# Side-chain edits at an antibody interface with a DUF5678 protein

The starting design was an antibody Fv modelled against a DUF5678 domain-containing protein from Fibrobacterota. All structures and binding outcomes described here were inferred by computation, not observed in experiments.

Target sequence: MAYLGIGYTGEDSAFLRRITEENEAWLKGDRVPRFFGDRFLVLYDSNTAREFAEKCRARAPRDAIVVYPMEQALHMRPFWCE

Starting design: VH: QVQLQQSGAELVKPGASVKLSCKASGYNFEDSVMNWVRQRPEQGLEWIGWILPFVEIAQYNEKFKGKATLTTDTSSSTAYMQLSRLTSEDSAVYFCARTEIKSMDTYWGQGTLVTVSA VL: DIVMTQSPATLSVTPGDRVSLSCRASQSINRLLHWYQQKSHESPRLLIKYASRLQSGIPSRFSGSGSGSDFTLSINSVEPEDVGVYYCQNLLRFPYTFGAGTKLELK

Backbone model:
Amino acid sequence: MAYLGIGYTGEDSAFLRRITEENEAWLKGDRVPRFFGDRFLVLYDSNTAREFAEKCRARAPRDAIVVYPMEQALHMRPFWCE
Amino acid sequence: QVQLQQSGAELVKPGASVKLSCKASGYNFEDSVMNWVRQRPEQGLEWIGWILPFVEIAQYNEKFKGKATLTTDTSSSTAYMQLSRLTSEDSAVYFCARTEIKSMDTYWGQGTLVTVSA
Amino acid sequence: DIVMTQSPATLSVTPGDRVSLSCRASQSINRLLHWYQQKSHESPRLLIKYASRLQSGIPSRFSGSGSGSDFTLSINSVEPEDVGVYYCQNLLRFPYTFGAGTKLELK
């Protein structure tokens, strides 16, 4: 199932998609994030989730990144999609 | 066996800060989330926040933003909570609780008593 | 904040009784609810994950049910060691609030 859900609350709604596009050579196959709207995605590989979250944290304010563990991440999808 | 050992009781004056620790053993520290919970005398439980050592991202109850700061030291498998600008309302037992990311099984530390007295 | 309302505040029982403890959320939280037990002078311990899944090591006399906003913790035959306070916790939305607790005591 999902290993992590990652949400972005900052002003740039394209933030997560931009990070994904910049890393598409690395984010392929089982590592492709599944988006729920523009501001929330899930990753199914723990190493991928760690690296992606670190890349996001390097470019966003600390409080703009929200992370949910595994099964909880799937339950959060409706709240990020509106 | 998962064990959480919390630091010893604190007696401090109003306005002070304290840094509480919660050391995990017997498990991979990075495969879990560390929760922090407050229990004031004769009252229930209040969720303060949690931190994922995996990426060191913390989420807080809005009530505790500015009061509590959560950090980790992965090399020592220790989570920390700093409490600032203490008042008598902050006198309580503070628990850490470790939640495994995959199972959501949760294990609690023994608690640290913080007493704020003039 | 999601308010978790537990009832009754105190429940007096005789060993062997079947009991049910109620928890209601102020809005739907799906199945994102945990149940805890706290015995006198001890740390809480997790009993039930996600409304109905038993934590490892918890006796099978404990069970949980419910979804949405109404949840129940059941003990099918209370034992003297079950005395304590039982809390429910919202896990859908920050802050992960607890109910005020139900005290289970012997008659």

Residues are numbered sequentially along each chain, without an antibody numbering scheme.

The Fv straddled the target strand running from Ile65 to Pro69. Heavy-chain Val33, Trp50, Ile101 and Met104 gathered around target Pro69, while heavy-chain Leu52 and Ile57 lay against target Val67. Heavy-chain Phe54 touched target Leu4 and Arg50, and heavy-chain Glu30 formed a salt bridge with that arginine.

The light chain mainly faced the helical stretch beyond the strand. Light-chain Arg53 paired with target Glu71, light-chain Leu91 and Tyr96 hydrogen-bonded to target Gln72, and light-chain Leu92 rested on target Met76 and Phe79.

## Mutant 1

Heavy-chain Glu56→Asp + Ala58→Pro + Ile101→Phe was predicted to bind more tightly than the starting design. Where isoleucine had touched only target Pro69, phenylalanine also reached Tyr3, Leu4 and Met70, a largely hydrophobic patch suited to a broad ring. The backbone hydrogen bond at heavy-chain position 56 moved from target Arg57 to Arg62, which the new proline also met. Heavy-chain Asp31 gained a salt bridge to target Arg50.

The ring offered a plausible explanation, although its contribution was not isolated. All three edits were carried forward in the incumbent, the best design so far.

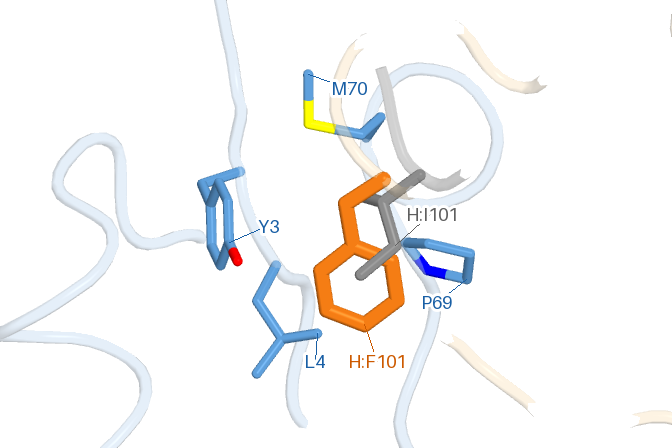
Heavy-chain Ile101→Phe beside target Tyr3, Leu4, Pro69 and Met70, with the old side chain gray, the new one orange and target residues blue. These views use one predicted model apiece and draw its polar contacts as dashes; the text follows the consensus of the predictions, so the two can differ.

## Mutant 2

With heavy-chain Phe54→Met + light-chain Tyr50→Arg, predicted affinity fell sharply. In the incumbent, the phenylalanine lay against target Arg50 and the tyrosine against target Glu71 and Gln72. The mutant could not be placed reliably, so its contacts were unknown. Exchanging rigid rings for flexible chains may have removed support, but neither edit could be blamed individually.

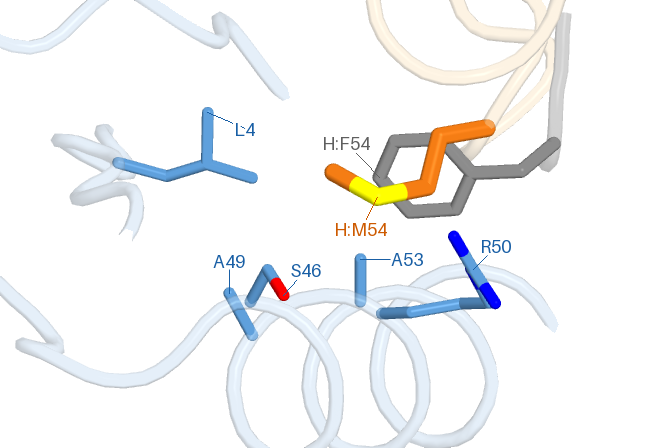
Heavy-chain Phe54→Met near target Leu4, Ser46, Arg50 and Ala53.

## Mutant 3

Heavy-chain Asp31→Tyr + light-chain Tyr50→Asp was predicted to diminish binding greatly, and no dependable model of the complex emerged. The first edit removed the charge that had paired with target Arg50. The second put a carboxylate where a ring had met target Glu71. A lost attraction and a new repulsion were therefore both possible causes.

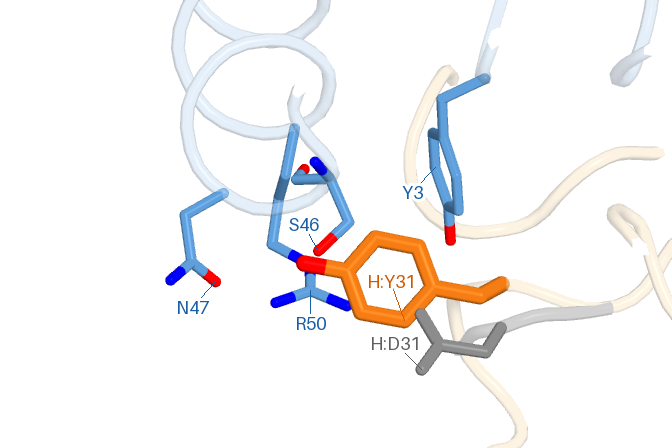
Heavy-chain Asp31→Tyr, overlaid on the incumbent's pose, near target Tyr3, Ser46, Asn47 and Arg50.

## Mutant 4

Heavy-chain Ile57→Arg + light-chain Leu32→Glu was far inferior by the score. The isoleucine had contacted target Arg57 and Ile65, and the leucine target Gln72 and His75. Both nonpolar side chains became charged, and the new arginine may have been repelled by the target's own. That remained conjecture, because the mutant's position on the target was uncertain.

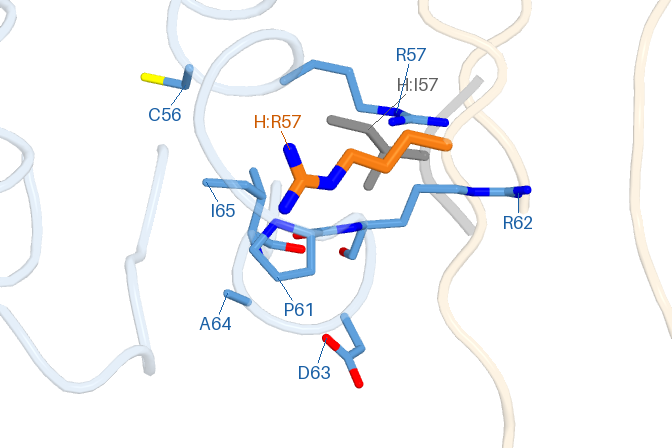
Heavy-chain Ile57→Arg, overlaid on the incumbent's pose, near target Arg57, Arg62 and Ile65.

## Mutant 5

Predicted binding was reduced by light-chain Tyr50→Leu + Phe94→Leu. The tyrosine had touched target Glu71 and Gln72, and the phenylalanine target Tyr68, but neither leucine kept a consistent contact. The Fv shifted, losing the salt bridge from heavy-chain Asp31 and a hydrogen bond from heavy-chain Gln59 to the backbone of target Ile65. Leucine apparently lacked the reach or flat face of a ring at one or both sites. Mutant 1 remained the incumbent.

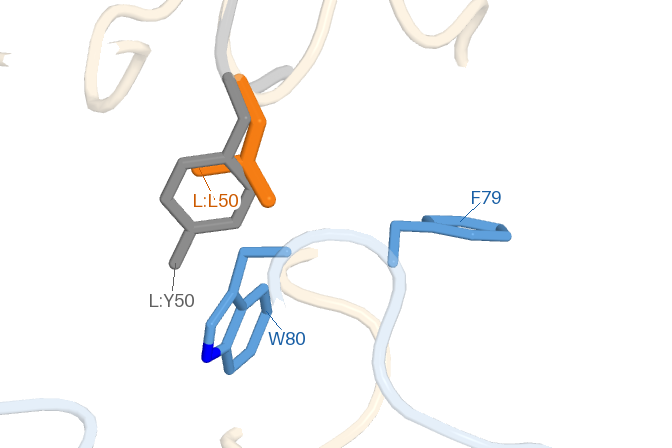
Light-chain Tyr50→Leu, with the incumbent overlaid on the new pose, and target Phe79 and Trp80.

## Mutant 6

With heavy-chain Leu52→Ile + Phe54→Met, predicted affinity rose. Isoleucine preserved the contact with target Val67. Methionine kept the one with target Arg50 and extended to Tyr3, Leu4 and Ser46, suggesting that a flexible chain followed this surface more closely than a ring. Heavy-chain Val55 and Ile57 also settled onto target Val67, although some contacts, including the heavy-chain Asp31 salt bridge, disappeared.

Both edits entered the incumbent. The result cast suspicion on the light-chain arginine in mutant 2, unless the methionine depended on the accompanying isoleucine.

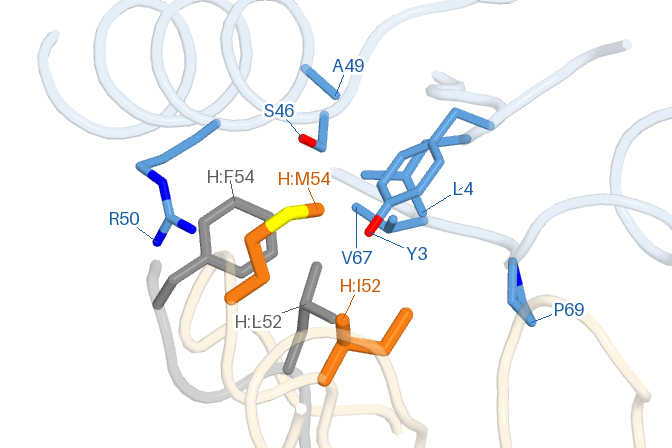
Heavy-chain Leu52→Ile + Phe54→Met with target Tyr3, Leu4, Ser46, Arg50 and Val67.

## Mutant 7

Heavy-chain Ile52→Trp + Phe101→Trp was predicted to bind much more weakly. The replaced residues had covered the hydrophobic centre of the site, isoleucine on target Val67 and phenylalanine on the patch around target Pro69. Tryptophan may have been too bulky at either position, though there was no trustworthy pose in which to check for crowding.

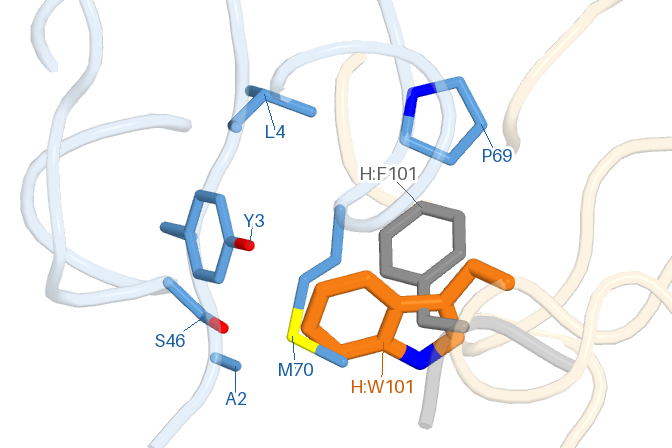
Heavy-chain Phe101→Trp among target Tyr3, Leu4, Pro69 and Met70.

## Mutant 8

Predicted binding was greatly reduced by heavy-chain Asp56→Glu + light-chain Leu32→Tyr. Aspartate had only grazed target Arg57, and glutamate found no lasting partner. Tyrosine met target Met76 where leucine had met His75. The Fv moved, and heavy-chain Val55 left target Val67. Since the starting design had accommodated this glutamate, the larger light-chain residue seemed the likelier cause.

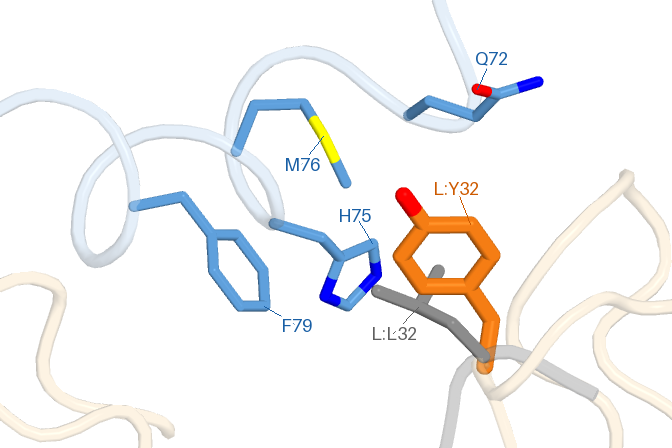
Light-chain Leu32→Tyr beside target Gln72, His75, Met76 and Phe79.

## Mutant 9

Heavy-chain Phe101→Leu + Ser103→Thr was inferior by the score. Leucine retained target Pro69 but gave up Tyr3, Leu4 and Met70, resembling the original isoleucine. Neither serine nor threonine engaged the target consistently. The loss was thus most simply attributed to removing the ring, although an effect of threonine on the loop could not be excluded.

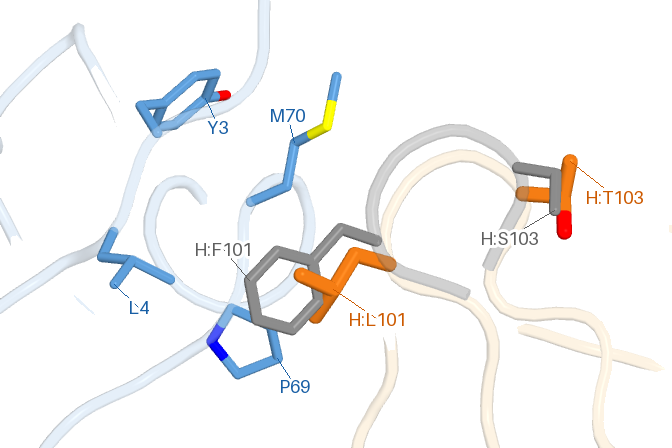
Heavy-chain Phe101→Leu + Ser103→Thr with target Tyr3, Leu4, Pro69 and Met70.

## Mutant 10

Heavy-chain Val55→Met + light-chain Arg93→Lys was predicted to diminish binding. Methionine kept valine's contacts and added target Leu4 and Ala49, and further contacts appeared elsewhere. Against these gains, heavy-chain Ile57 lost target Val67, and lysine lacked arginine's marginal contact with target Phe79. The contacts did not clearly explain the outcome: touching more of the target was no guarantee of a better prediction.

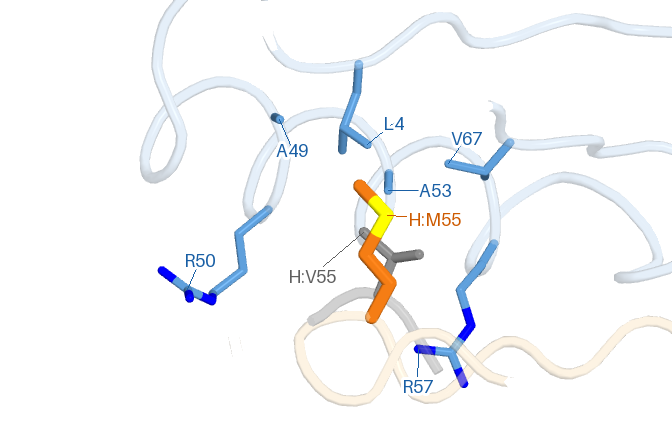
Heavy-chain Val55→Met near target Leu4, Ala49, Ala53, Arg57 and Val67.

## Mutant 11

After heavy-chain Asp31→Gln + light-chain Leu91→Ile, predicted binding was essentially unchanged. The aspartate's hydrogen bond to target Tyr3 gave way to a glancing contact with target Ala2, suggesting that this bond was dispensable. Light-chain position 91 kept its hydrogen bond to target Gln72, as was reasonable for a backbone interaction and a similar side chain. Neither edit was retained.

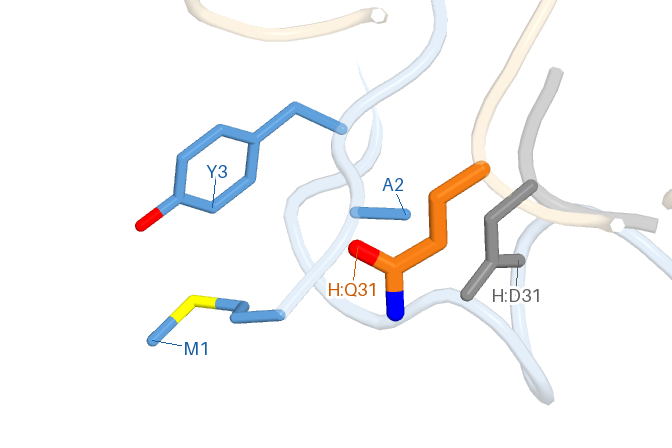
Heavy-chain Asp31→Gln beside target Met1, Ala2 and Tyr3.

## Mutant 12

Light-chain Arg53→Lys + Tyr96→Phe was predicted to bind more weakly. Lysine maintained the salt bridge with target Glu71, whereas phenylalanine, lacking a hydroxyl, lost the hydrogen bond to target Gln72 and only brushed that residue. The cost could have come from lysine's different pairing geometry or from a ring left without its polar partner. The contacts did not distinguish these possibilities.

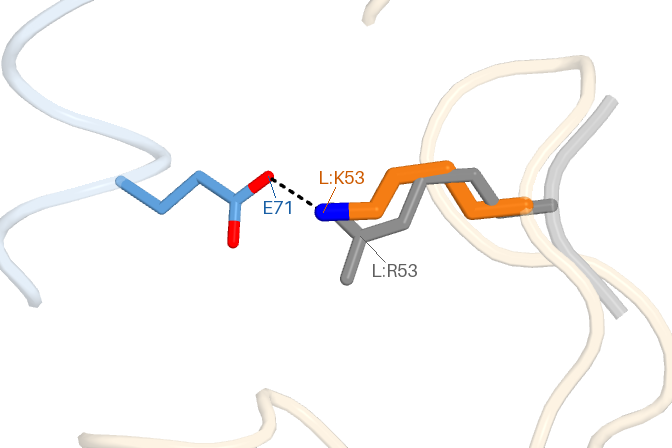
Light-chain Arg53→Lys with target Glu71.

## Mutant 13

Predicted affinity fell steeply with light-chain Leu91→Asp + Phe94→Trp. Leucine had made the backbone hydrogen bond to target Gln72, and phenylalanine had rested on target Val66 and Tyr68. Modelling gave no convincing arrangement for the mutant. Burying a charge or forcing a larger ring against the strand might each have disrupted the fit.

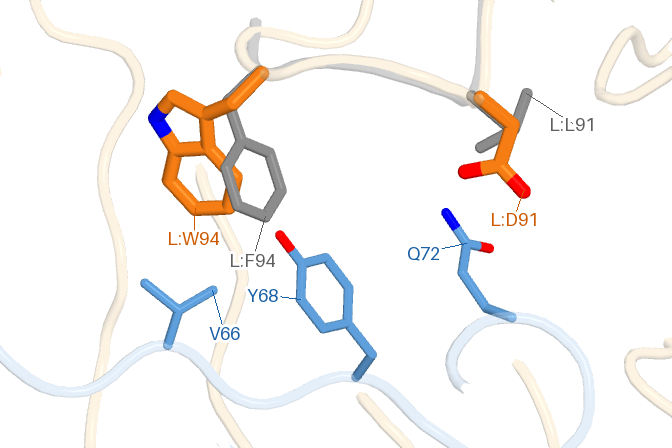
Light-chain Leu91→Asp + Phe94→Trp, overlaid on the incumbent's pose, near target Val66, Tyr68 and Gln72.

## Mutant 14

Heavy-chain Val33→Ile + Phe101→Tyr + light-chain Leu92→Ile was far inferior by the score. Heavy-chain Ile33 still met target Pro69, but the tyrosine lost target Tyr3, Leu4 and Met70. Light-chain Ile92 kept target Phe79 while losing Met76, and heavy-chain Met54 left target Arg50. The added hydroxyl may have suited the hydrophobic patch poorly, or the isoleucines may have disturbed the packing. Chemically conservative edits were, in combination, costly.

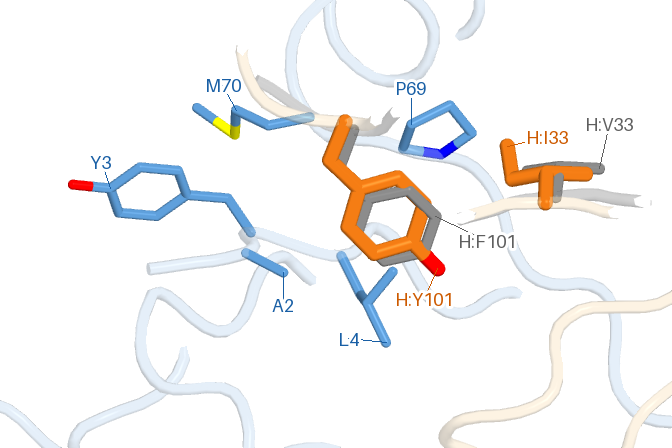
Heavy-chain Val33→Ile + Phe101→Tyr near target Tyr3, Leu4, Pro69 and Met70.

## Mutant 15

Heavy-chain Ile52→Leu + Met54→Phe + Phe101→Val reduced predicted binding. The restored leucine touched target Leu4 as well as Val67, but the restored phenylalanine missed target Leu4 and Ser46. Valine reached target Tyr3 and Pro69 without Leu4 or Met70. Thinner coverage of this surface probably mattered, though the reversions and the valine could not be assessed separately. Mutant 6 remained the incumbent.

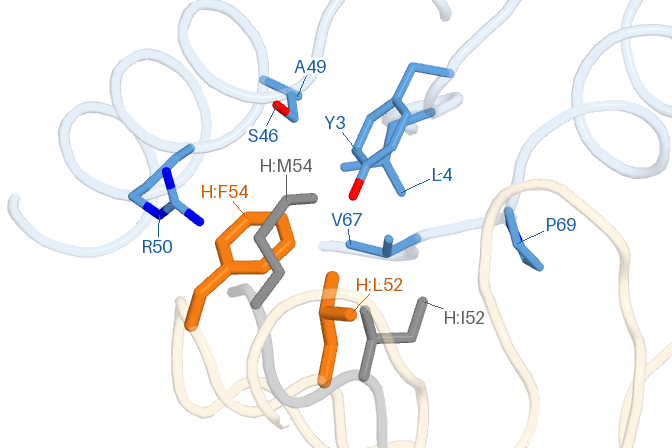
Heavy-chain Ile52→Leu + Met54→Phe with target Tyr3, Leu4, Ser46, Arg50 and Val67.

## Mutant 16

Heavy-chain Val33→Thr + light-chain Tyr96→Leu was predicted to boost binding, and both edits were kept. Threonine made only faint contact with target Pro69, against which valine had packed. Leucine scarcely reached target Gln72 and could not reproduce tyrosine's hydrogen bond. These changes did not account for the gain. They did indicate that the hydrogen bond was not essential, making its loss alone a doubtful explanation for mutant 12.

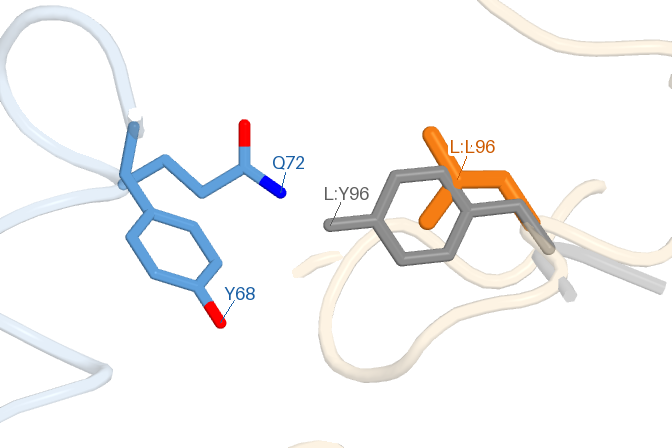
Light-chain Tyr96→Leu beside target Tyr68 and Gln72.

## The final design and the target's preferences

Mutant 16 was the best design overall and was predicted to bind far more tightly than the start, with a confidently modelled interface. It carried heavy-chain Val33→Thr + Leu52→Ile + Phe54→Met + Glu56→Asp + Ala58→Pro + Ile101→Phe and light-chain Tyr96→Leu.

Final design: VH: QVQLQQSGAELVKPGASVKLSCKASGYNFEDSTMNWVRQRPEQGLEWIGWIIPMVDIPQYNEKFKGKATLTTDTSSSTAYMQLSRLTSEDSAVYFCARTEFKSMDTYWGQGTLVTVSA VL: DIVMTQSPATLSVTPGDRVSLSCRASQSINRLLHWYQQKSHESPRLLIKYASRLQSGIPSRFSGSGSGSDFTLSINSVEPEDVGVYYCQNLLRFPLTFGAGTKLELK

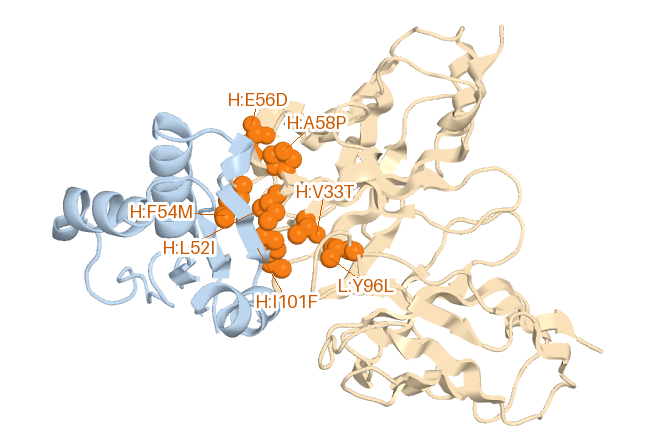
The final complex, with the target pale blue, the binder pale orange and side chains that differ from the start as orange spheres.

On the heavy chain, the predictions favored closely fitted hydrophobic residues: Phe101 across target Tyr3, Leu4, Pro69 and Met70, Trp50 on target Pro69, and flexible Met54 between target Leu4 and Arg50. Branched heavy-chain Ile52, Val55 and Ile57 covered target Val67. On the light chain, they favored rings at positions 50 and 94, facing target Glu71 and Tyr68 respectively, and leucines at 32 and 92 along the helix. Complementary charges persisted, with heavy-chain Glu30 opposite target Arg50 and light-chain Arg53 opposite target Glu71.

The predictions disfavored new charges at packing positions, tryptophans added along the central strand, and every tested replacement of heavy-chain Phe101. Because edits were always tried in combination, these preferences were better supported as a pattern than as rules for individual residues.